# Minibinder mutations against a DUF7700 domain-containing protein

The target is a DUF7700 domain-containing protein.

Target sequence: MATTIAGESYLGETLVQSLSPSGDITMYLWPLRCLNNKRGGPTFGIDVRGVEVIRFDTHGPEGHWHDRGYDKLGAGGSHIDFPEGVDDVEKQLVWSLNQIREKTQQLLEEAEYPDEANSIDSEMLNAATVAIEAHLKKEGDLRPQAIAQGALEA

Starting binder: MKKTREEFSPEQLAERLQIARNNLPILYRYAERAIKEVGYSLEEVVAIMKEFGFSEKRIEEVKKKFQ

Predicted complex (target, then binder):
């Protein structure tokens, strides 16, 4: 069933994984987040002690991602287009997970979390990305379910 | 990393708690930040958990942790 927060619908079982031994840095997944009933896709990112720092809205043609302490800065923080040609959910998932694998430390440093960036455990980071990929494969494309439940328009 | 309640709204707190609903250690982490760093009361955290359908068991676990 869909969960509604601030008027937006979310489907599928969430996943959260630690990226450091302390658990201060976590990677999260919503298998489907629906925006304005018009579009949706997987939404995942990185939190530092519950504050969202990085978010990938892998929602297809109008998908975007955010860095530099997004949760605190909100609309003033960042709004970054995916690269040219990275324009469907599958391509965006691949690209985004590669960013996480290769650049999480850099992205946390740029968001002004240098101590946390240094605490990233590479084995835990790799395991988290594998877990997200497996979880999304298990859940499948939830957009048909969202349409059937009225959370997303056909 | 201290935030005000204006910078971490009840809706954002609800989102974070829901993300961690099936991972008790991380749920404790998110609740701890809300209470100790942002300034939500335990009552407020519990009210949000009830609104979003957390089980009574999970609510009691959080209450015991932060009483």
């Amino acid at each position: 069933m869909a969960t509604t927060i601030a008027g937006e619908s979310y489907l599928g079982e969430t996943l959260v994984q630690s990226l450091s031994p302390s658990g201060d840095i976590t990677m999260y997944l919503w298998p489907l987040r629906c925006l304005n009933n018009k579009r949706g896709g997987p939404t995942f990112g990185i939190d530092v002690r519950g504050v969202e720092v990085i978010r990938f809205d892998t929602h297809g043609p109008e998908g975007h991602w955010h860095d530099r302490g997004y949760d605190k800065l909100g609309a003033g923080g960042s709004h970054i287009d995916f690269p040219e040609g990275v324009d469907d959910v599958e391509k965006q998932l691949v690209w985004s997970l590669n960013q996480i694998r290769e650049k999480t430390q850099q992205l946390l440093e740029e968001a002004e979390y240098p101590d946390e960036a240094n605490s990233i455990d590479s084995e835990m980071l790799n395991a988290a990305t594998v877990a997200i990929e497996a979880h999304l494969k298990k859940e499948g494309d939830l957009r048909p379910q969202a349409i059937a439940q009225g959370a997303l328009e056909a | 990393m201290k935030k005000t309640r204006e910078e971490f709204s009840p809706e954002q707190l609800a989102e974070r708690l829901q993300i961690a609903r099936n991972n008790l250690p991380i749920l404790y982490r998110y609740a701890e930040r809300a209470i100790k760093e942002v300034g939500y009361s335990l009552e407020e955290v519990v009210a949000i958990m009830k609104e979003f359908g957390f089980s009574e068991k999970r609510i009691e676990e959080v209450k015991k942790k932060f009483q």

All structures and outcomes here come from computer prediction, and none has been measured in an experiment.

## R33→F

What happens when R33→F puts an aromatic ring on the binder's second helix?

Predicted affinity is higher. R33 lies against target G50 and V51 without forming a salt bridge, while F33 covers both and reaches target R49. A neutral ring plausibly suits this patch better than a positive charge beside another arginine. This variant becomes the parent, the best design so far and the basis for further mutations.

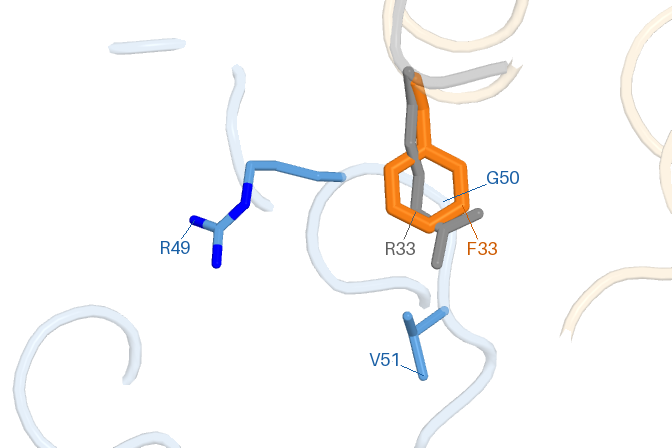
R33→F beside target R49, G50 and V51, with the old side chain gray, the new one orange and target residues blue. Dashes in these pictures mark polar contacts in a single prediction; the text counts only contacts that most of the models share.

## R16→H

How does R16→H, in the binder's first helix, compare with the parent?

It brings a large predicted loss. R16 forms salt bridges with target D47 and E52, which the shorter, mostly neutral histidine probably cannot reproduce. The variant cannot be placed reliably on the target, so its contacts are unknown and the parent stays.

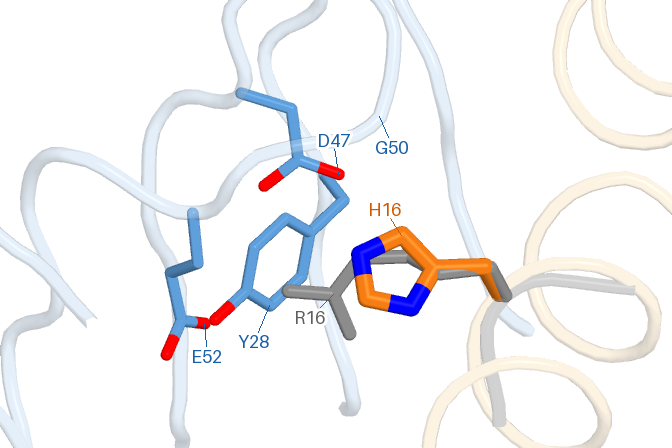
R16→H overlaid on the parent's pose, with target Y28, D47, G50 and E52.

## R16→M/Y30→H

What does R16→M/Y30→H do by changing the binder's first two helices together?

The pair is predicted to weaken binding greatly and is dropped. In the parent, both residues engage target D47, R16 through a salt bridge and Y30 through a hydrogen bond. No dependable model of the new complex emerges, and this trial cannot separate the two effects.

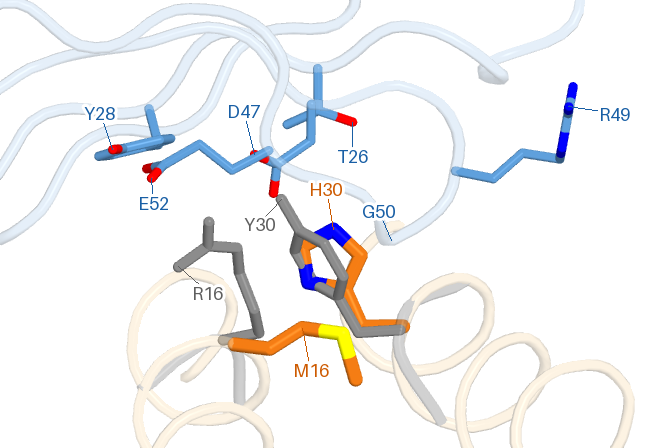
R16→M/Y30→H overlaid on the parent's pose, with target T26, Y28, D47, R49, G50 and E52.

## R16→M

How does R16→M fare alone?

Predicted binding is sharply reduced, and the binder's placement is again uncertain. Methionine is long and flexible but uncharged, which suggests that target D47 and E52 need a positive partner. The parent keeps R16.

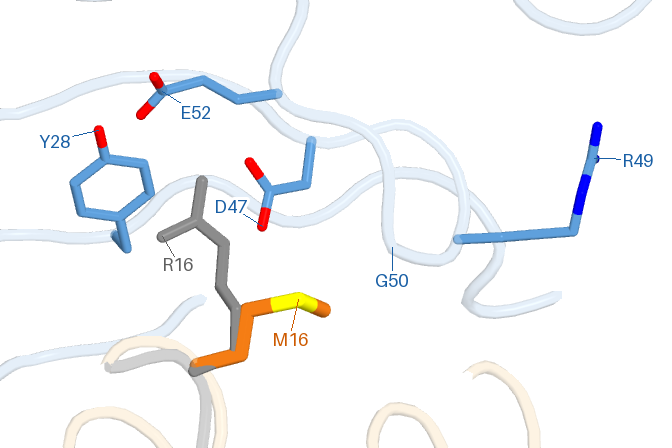
R16→M overlaid on the parent's pose, with target Y28, D47, R49, G50 and E52.

## I19→Y

What follows when I19→Y enlarges a side chain in the binder's first helix?

Predicted affinity is lower, so I19 stays. Both residues touch target V16, Y28 and W30 and make a backbone hydrogen bond to target T14. Nearby, however, binder E15 loses contact with target I5, and binder R16 no longer rests against target D47. The bulkier ring may shift how the helix sits.

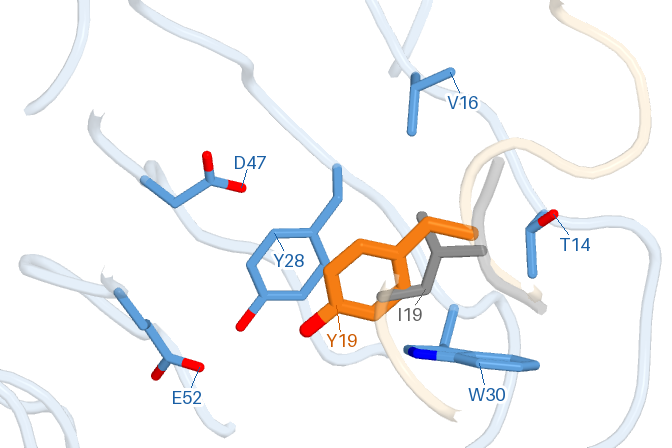
I19→Y among target T14, V16, Y28, W30, D47 and E52.

## Q12→K

What does Q12→K do by adding a positive charge to the binder's first helix?

It is expected to enhance affinity. Q12 leans against target Y70, whereas K12 forms a salt bridge with target D71, replacing the one made by binder K3. Position 12 may be the better place from which to reach this acid. The mutation is carried forward alongside F33.

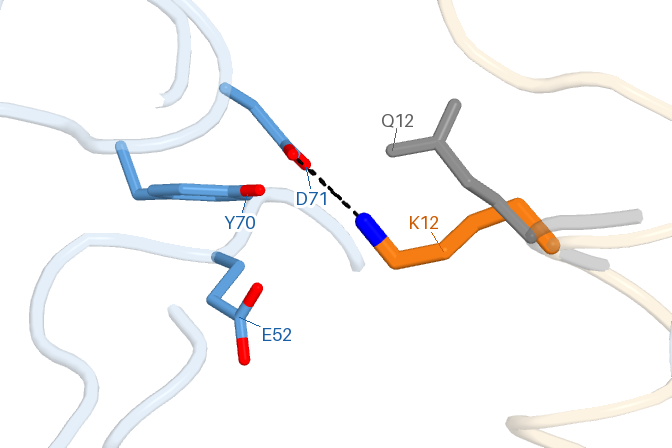
Q12→K near target E52, Y70 and D71.

## A14→T

How does the binder's first helix respond to A14→T?

Predicted binding is essentially unchanged. A14 only grazes target I5, and the larger threonine makes fuller contact, apparently to little benefit. The parent retains alanine.

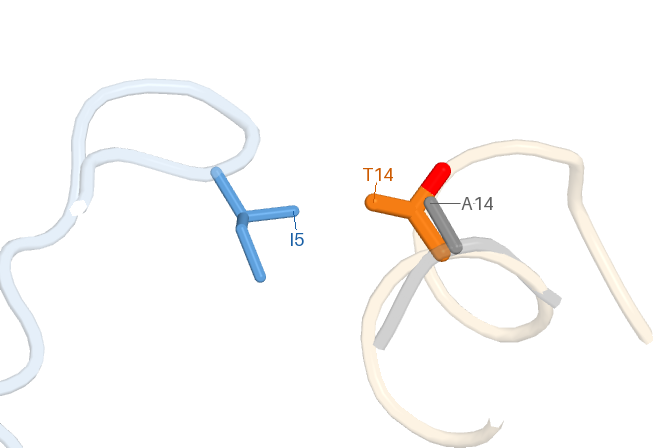
A14→T beside target I5.

## K3→F/N23→L

What comes of making two binder loop residues hydrophobic with K3→F/N23→L?

The result is a large predicted loss, and neither mutation is kept. Binder position 3 still meets target V51, and position 23 still meets target V16. Elsewhere, binder I19 loses target V16 and binder E15 loses target W30. The first helix may be displaced, though either mutation could be responsible.

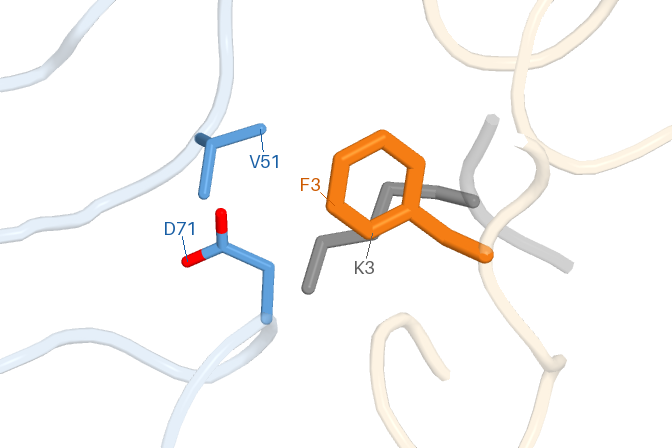
K3→F near target V51 and D71.

## F8→N/I26→V

What happens when F8→N/I26→V shrinks side chains in a binder loop and the second helix?

Predicted affinity is much lower, and the parent stands. F8 only brushes target G50, and N8 has no consistent partner. I26 spans target V16, Q17 and T26, while V26 reaches only V16. Poorer coverage of these strands is a plausible cause, but losing the F8 ring could also matter.

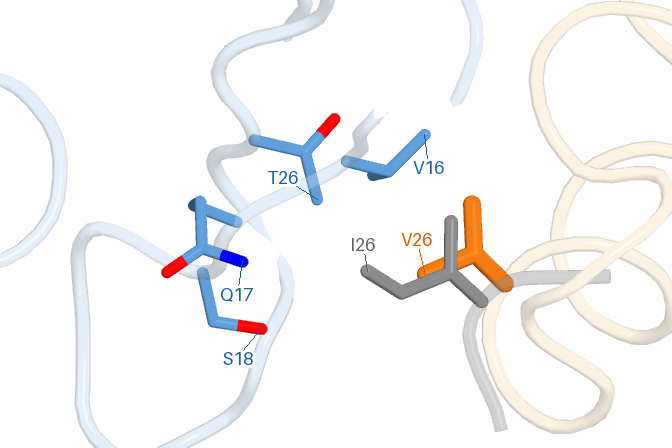
I26→V near target V16, Q17, S18 and T26.

## Y30→H

How does Y30→H fare when binder R16 is left intact?

It is predicted to weaken binding greatly, so Y30 stays. From the second helix, tyrosine lies against target T26, D47 and G50 and hydrogen-bonds to D47. Histidine keeps only the G50 contact, probably because it lacks the reach of the larger ring and its hydroxyl.

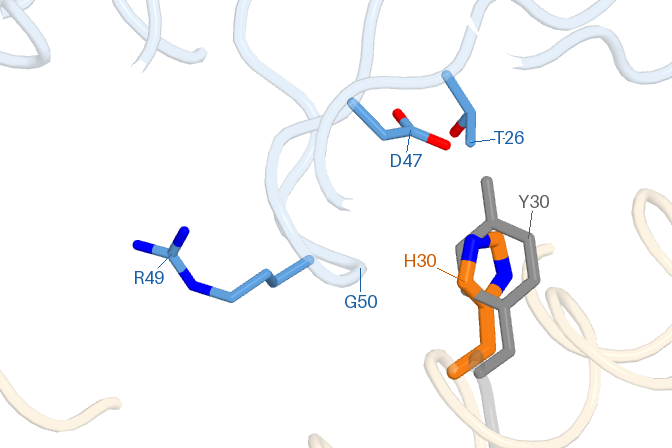
Y30→H beside target T26, D47, R49 and G50.

## K3→Q/Q18→V

What is the effect of K3→Q/Q18→V, in the binder's opening loop and first helix?

The pair gives a predicted gain and joins the parent. Q3 keeps the contact with target V51, and V18 keeps those with target I5 and W30, while neighboring binder I19 gains packing against target T14 and L29. Valine may suit its nonpolar partners better than glutamine, and removing a charge beside V51 may help, but neither effect is isolated.

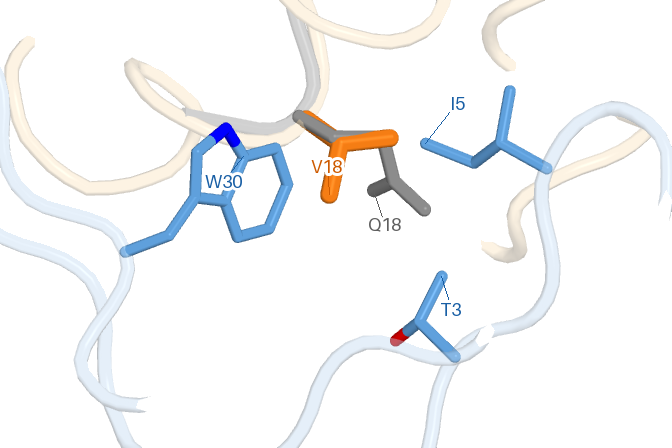
Q18→V near target T3, I5 and W30.

## Q3→F/F52→Q

What if Q3→F/F52→Q adds a ring to the binder's opening loop and removes one from its third helix?

This combination is expected to reduce affinity and is set aside. F3 touches target V51, as Q3 does. Binder F52 rests on target I5, whereas Q52 merely skims target T3, T4 and I5. Lost hydrophobic contact could explain the result, though F3 may contribute.

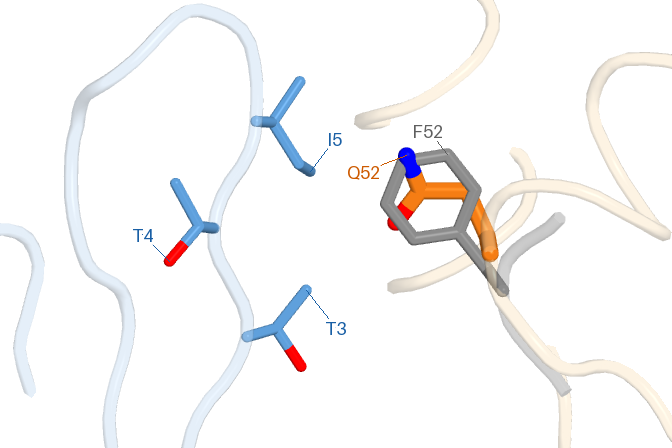
F52→Q near target T3, T4 and I5.

## R16→Y

How does R16→Y, which offers a ring and a hydroxyl, compare with the parent?

Predicted affinity is far lower, and the variant has no trustworthy bound model. R16 lies against target Y28 while pairing with target D47 and E52. Tyrosine can donate a hydrogen bond but lacks the positive charge this site seems to need. Arginine remains.

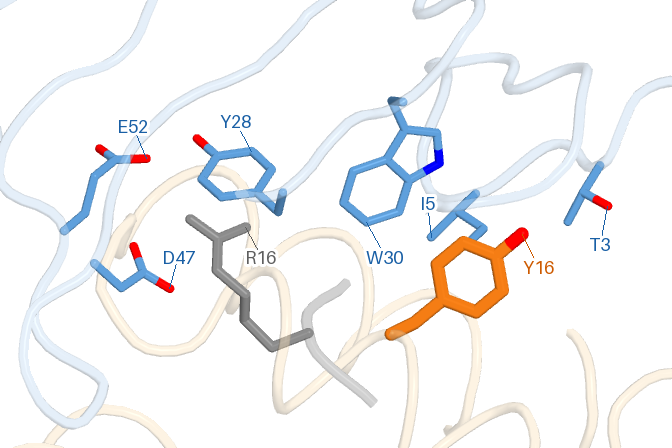
R16→Y with target T3, I5, Y28, W30, D47 and E52.

## F33→Y

What does the added hydroxyl of F33→Y do on the binder's second helix?

Predicted affinity stays about the same. Tyrosine keeps the contacts with target R49 and G50 but loses target V51. Either ring seems acceptable here, and the parent keeps F33.

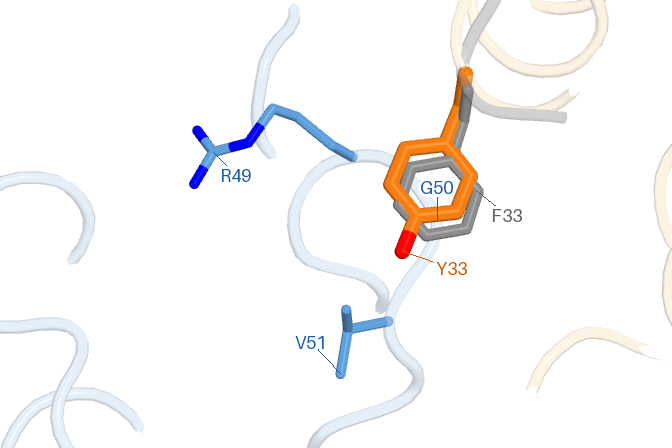
F33→Y beside target R49, G50 and V51.

## R29→K

What happens when R29→K exchanges one positive residue for another in the binder's second helix?

There is no appreciable predicted gain or loss. Both side chains form a salt bridge with target D24, touch target G23 and hydrogen-bond to the backbone of target S22. This loop appears to accept either, and R29 is retained.

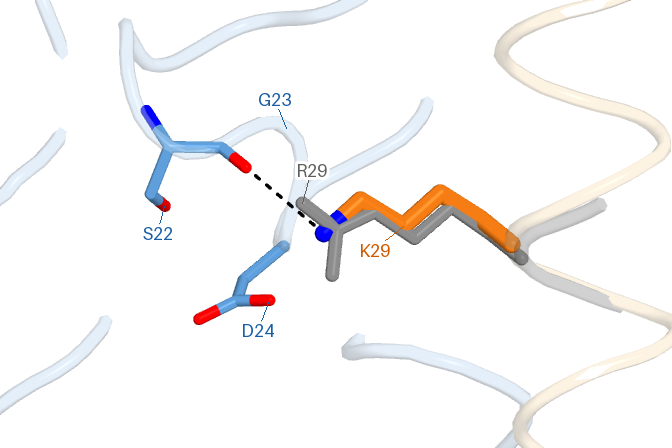
R29→K beside target S22, G23 and D24.

## V18→I

How does the extra carbon of V18→I affect the binder's first helix?

Predicted binding is effectively unchanged, and V18 stays. Both branched residues sit against target I5 and W30, suggesting that valine already covers this patch adequately.

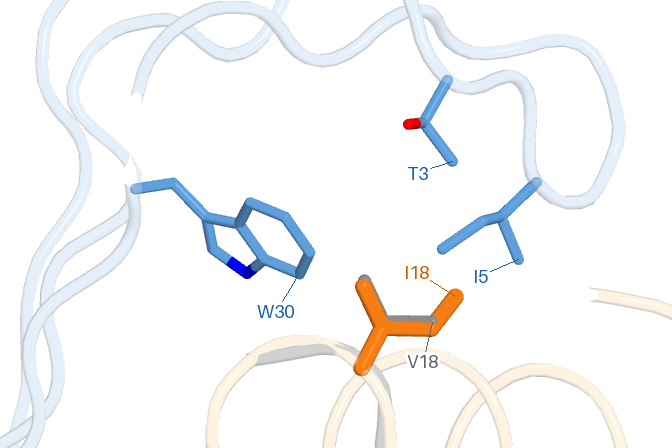
V18→I near target T3, I5 and W30.

## K3→Q/Q12→K/Q18→V/R33→F

The best design overall carries these mutations, and its predicted affinity is much higher than that of the starting binder.

Final binder: MKQTREEFSPEKLAERLVIARNNLPILYRYAEFAIKEVGYSLEEVVAIMKEFGFSEKRIEEVKKKFQ

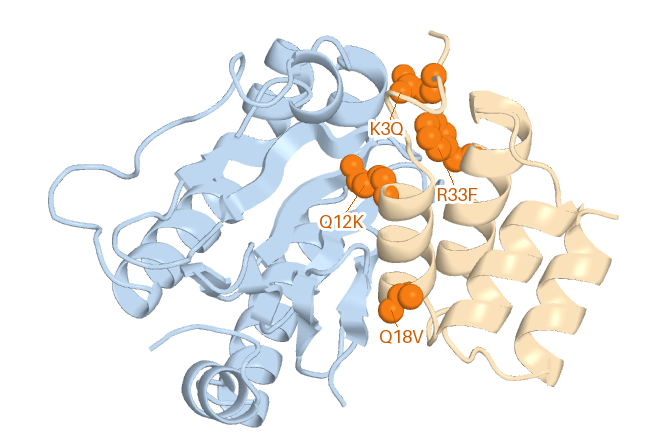
The whole final complex, with the target pale blue, the binder pale orange and side chains that differ from the start as orange spheres.

## What does this target want from a binder?

The predictions most clearly favor binder R16, paired with target D47 and E52, and binder Y30, hydrogen-bonded to that same D47. They also favor lysine at binder position 12 facing target D71, and accept lysine or arginine at 29 facing target D24.

For nonpolar contact, they favor branched side chains on the binder: I19 against target V16, Y28 and W30, and valine or isoleucine at 18 against target I5 and W30. An aromatic ring at binder position 33 suits target R49 and G50. Binder Q3, N23, I26 and F52 also belong to the favored interface, though they are tested only in paired mutations.

The predictions argue against histidine, methionine or tyrosine at binder position 16, histidine at 30 and tyrosine at 19. They also disfavor the combinations K3→F/N23→L, F8→N/I26→V and Q3→F/F52→Q.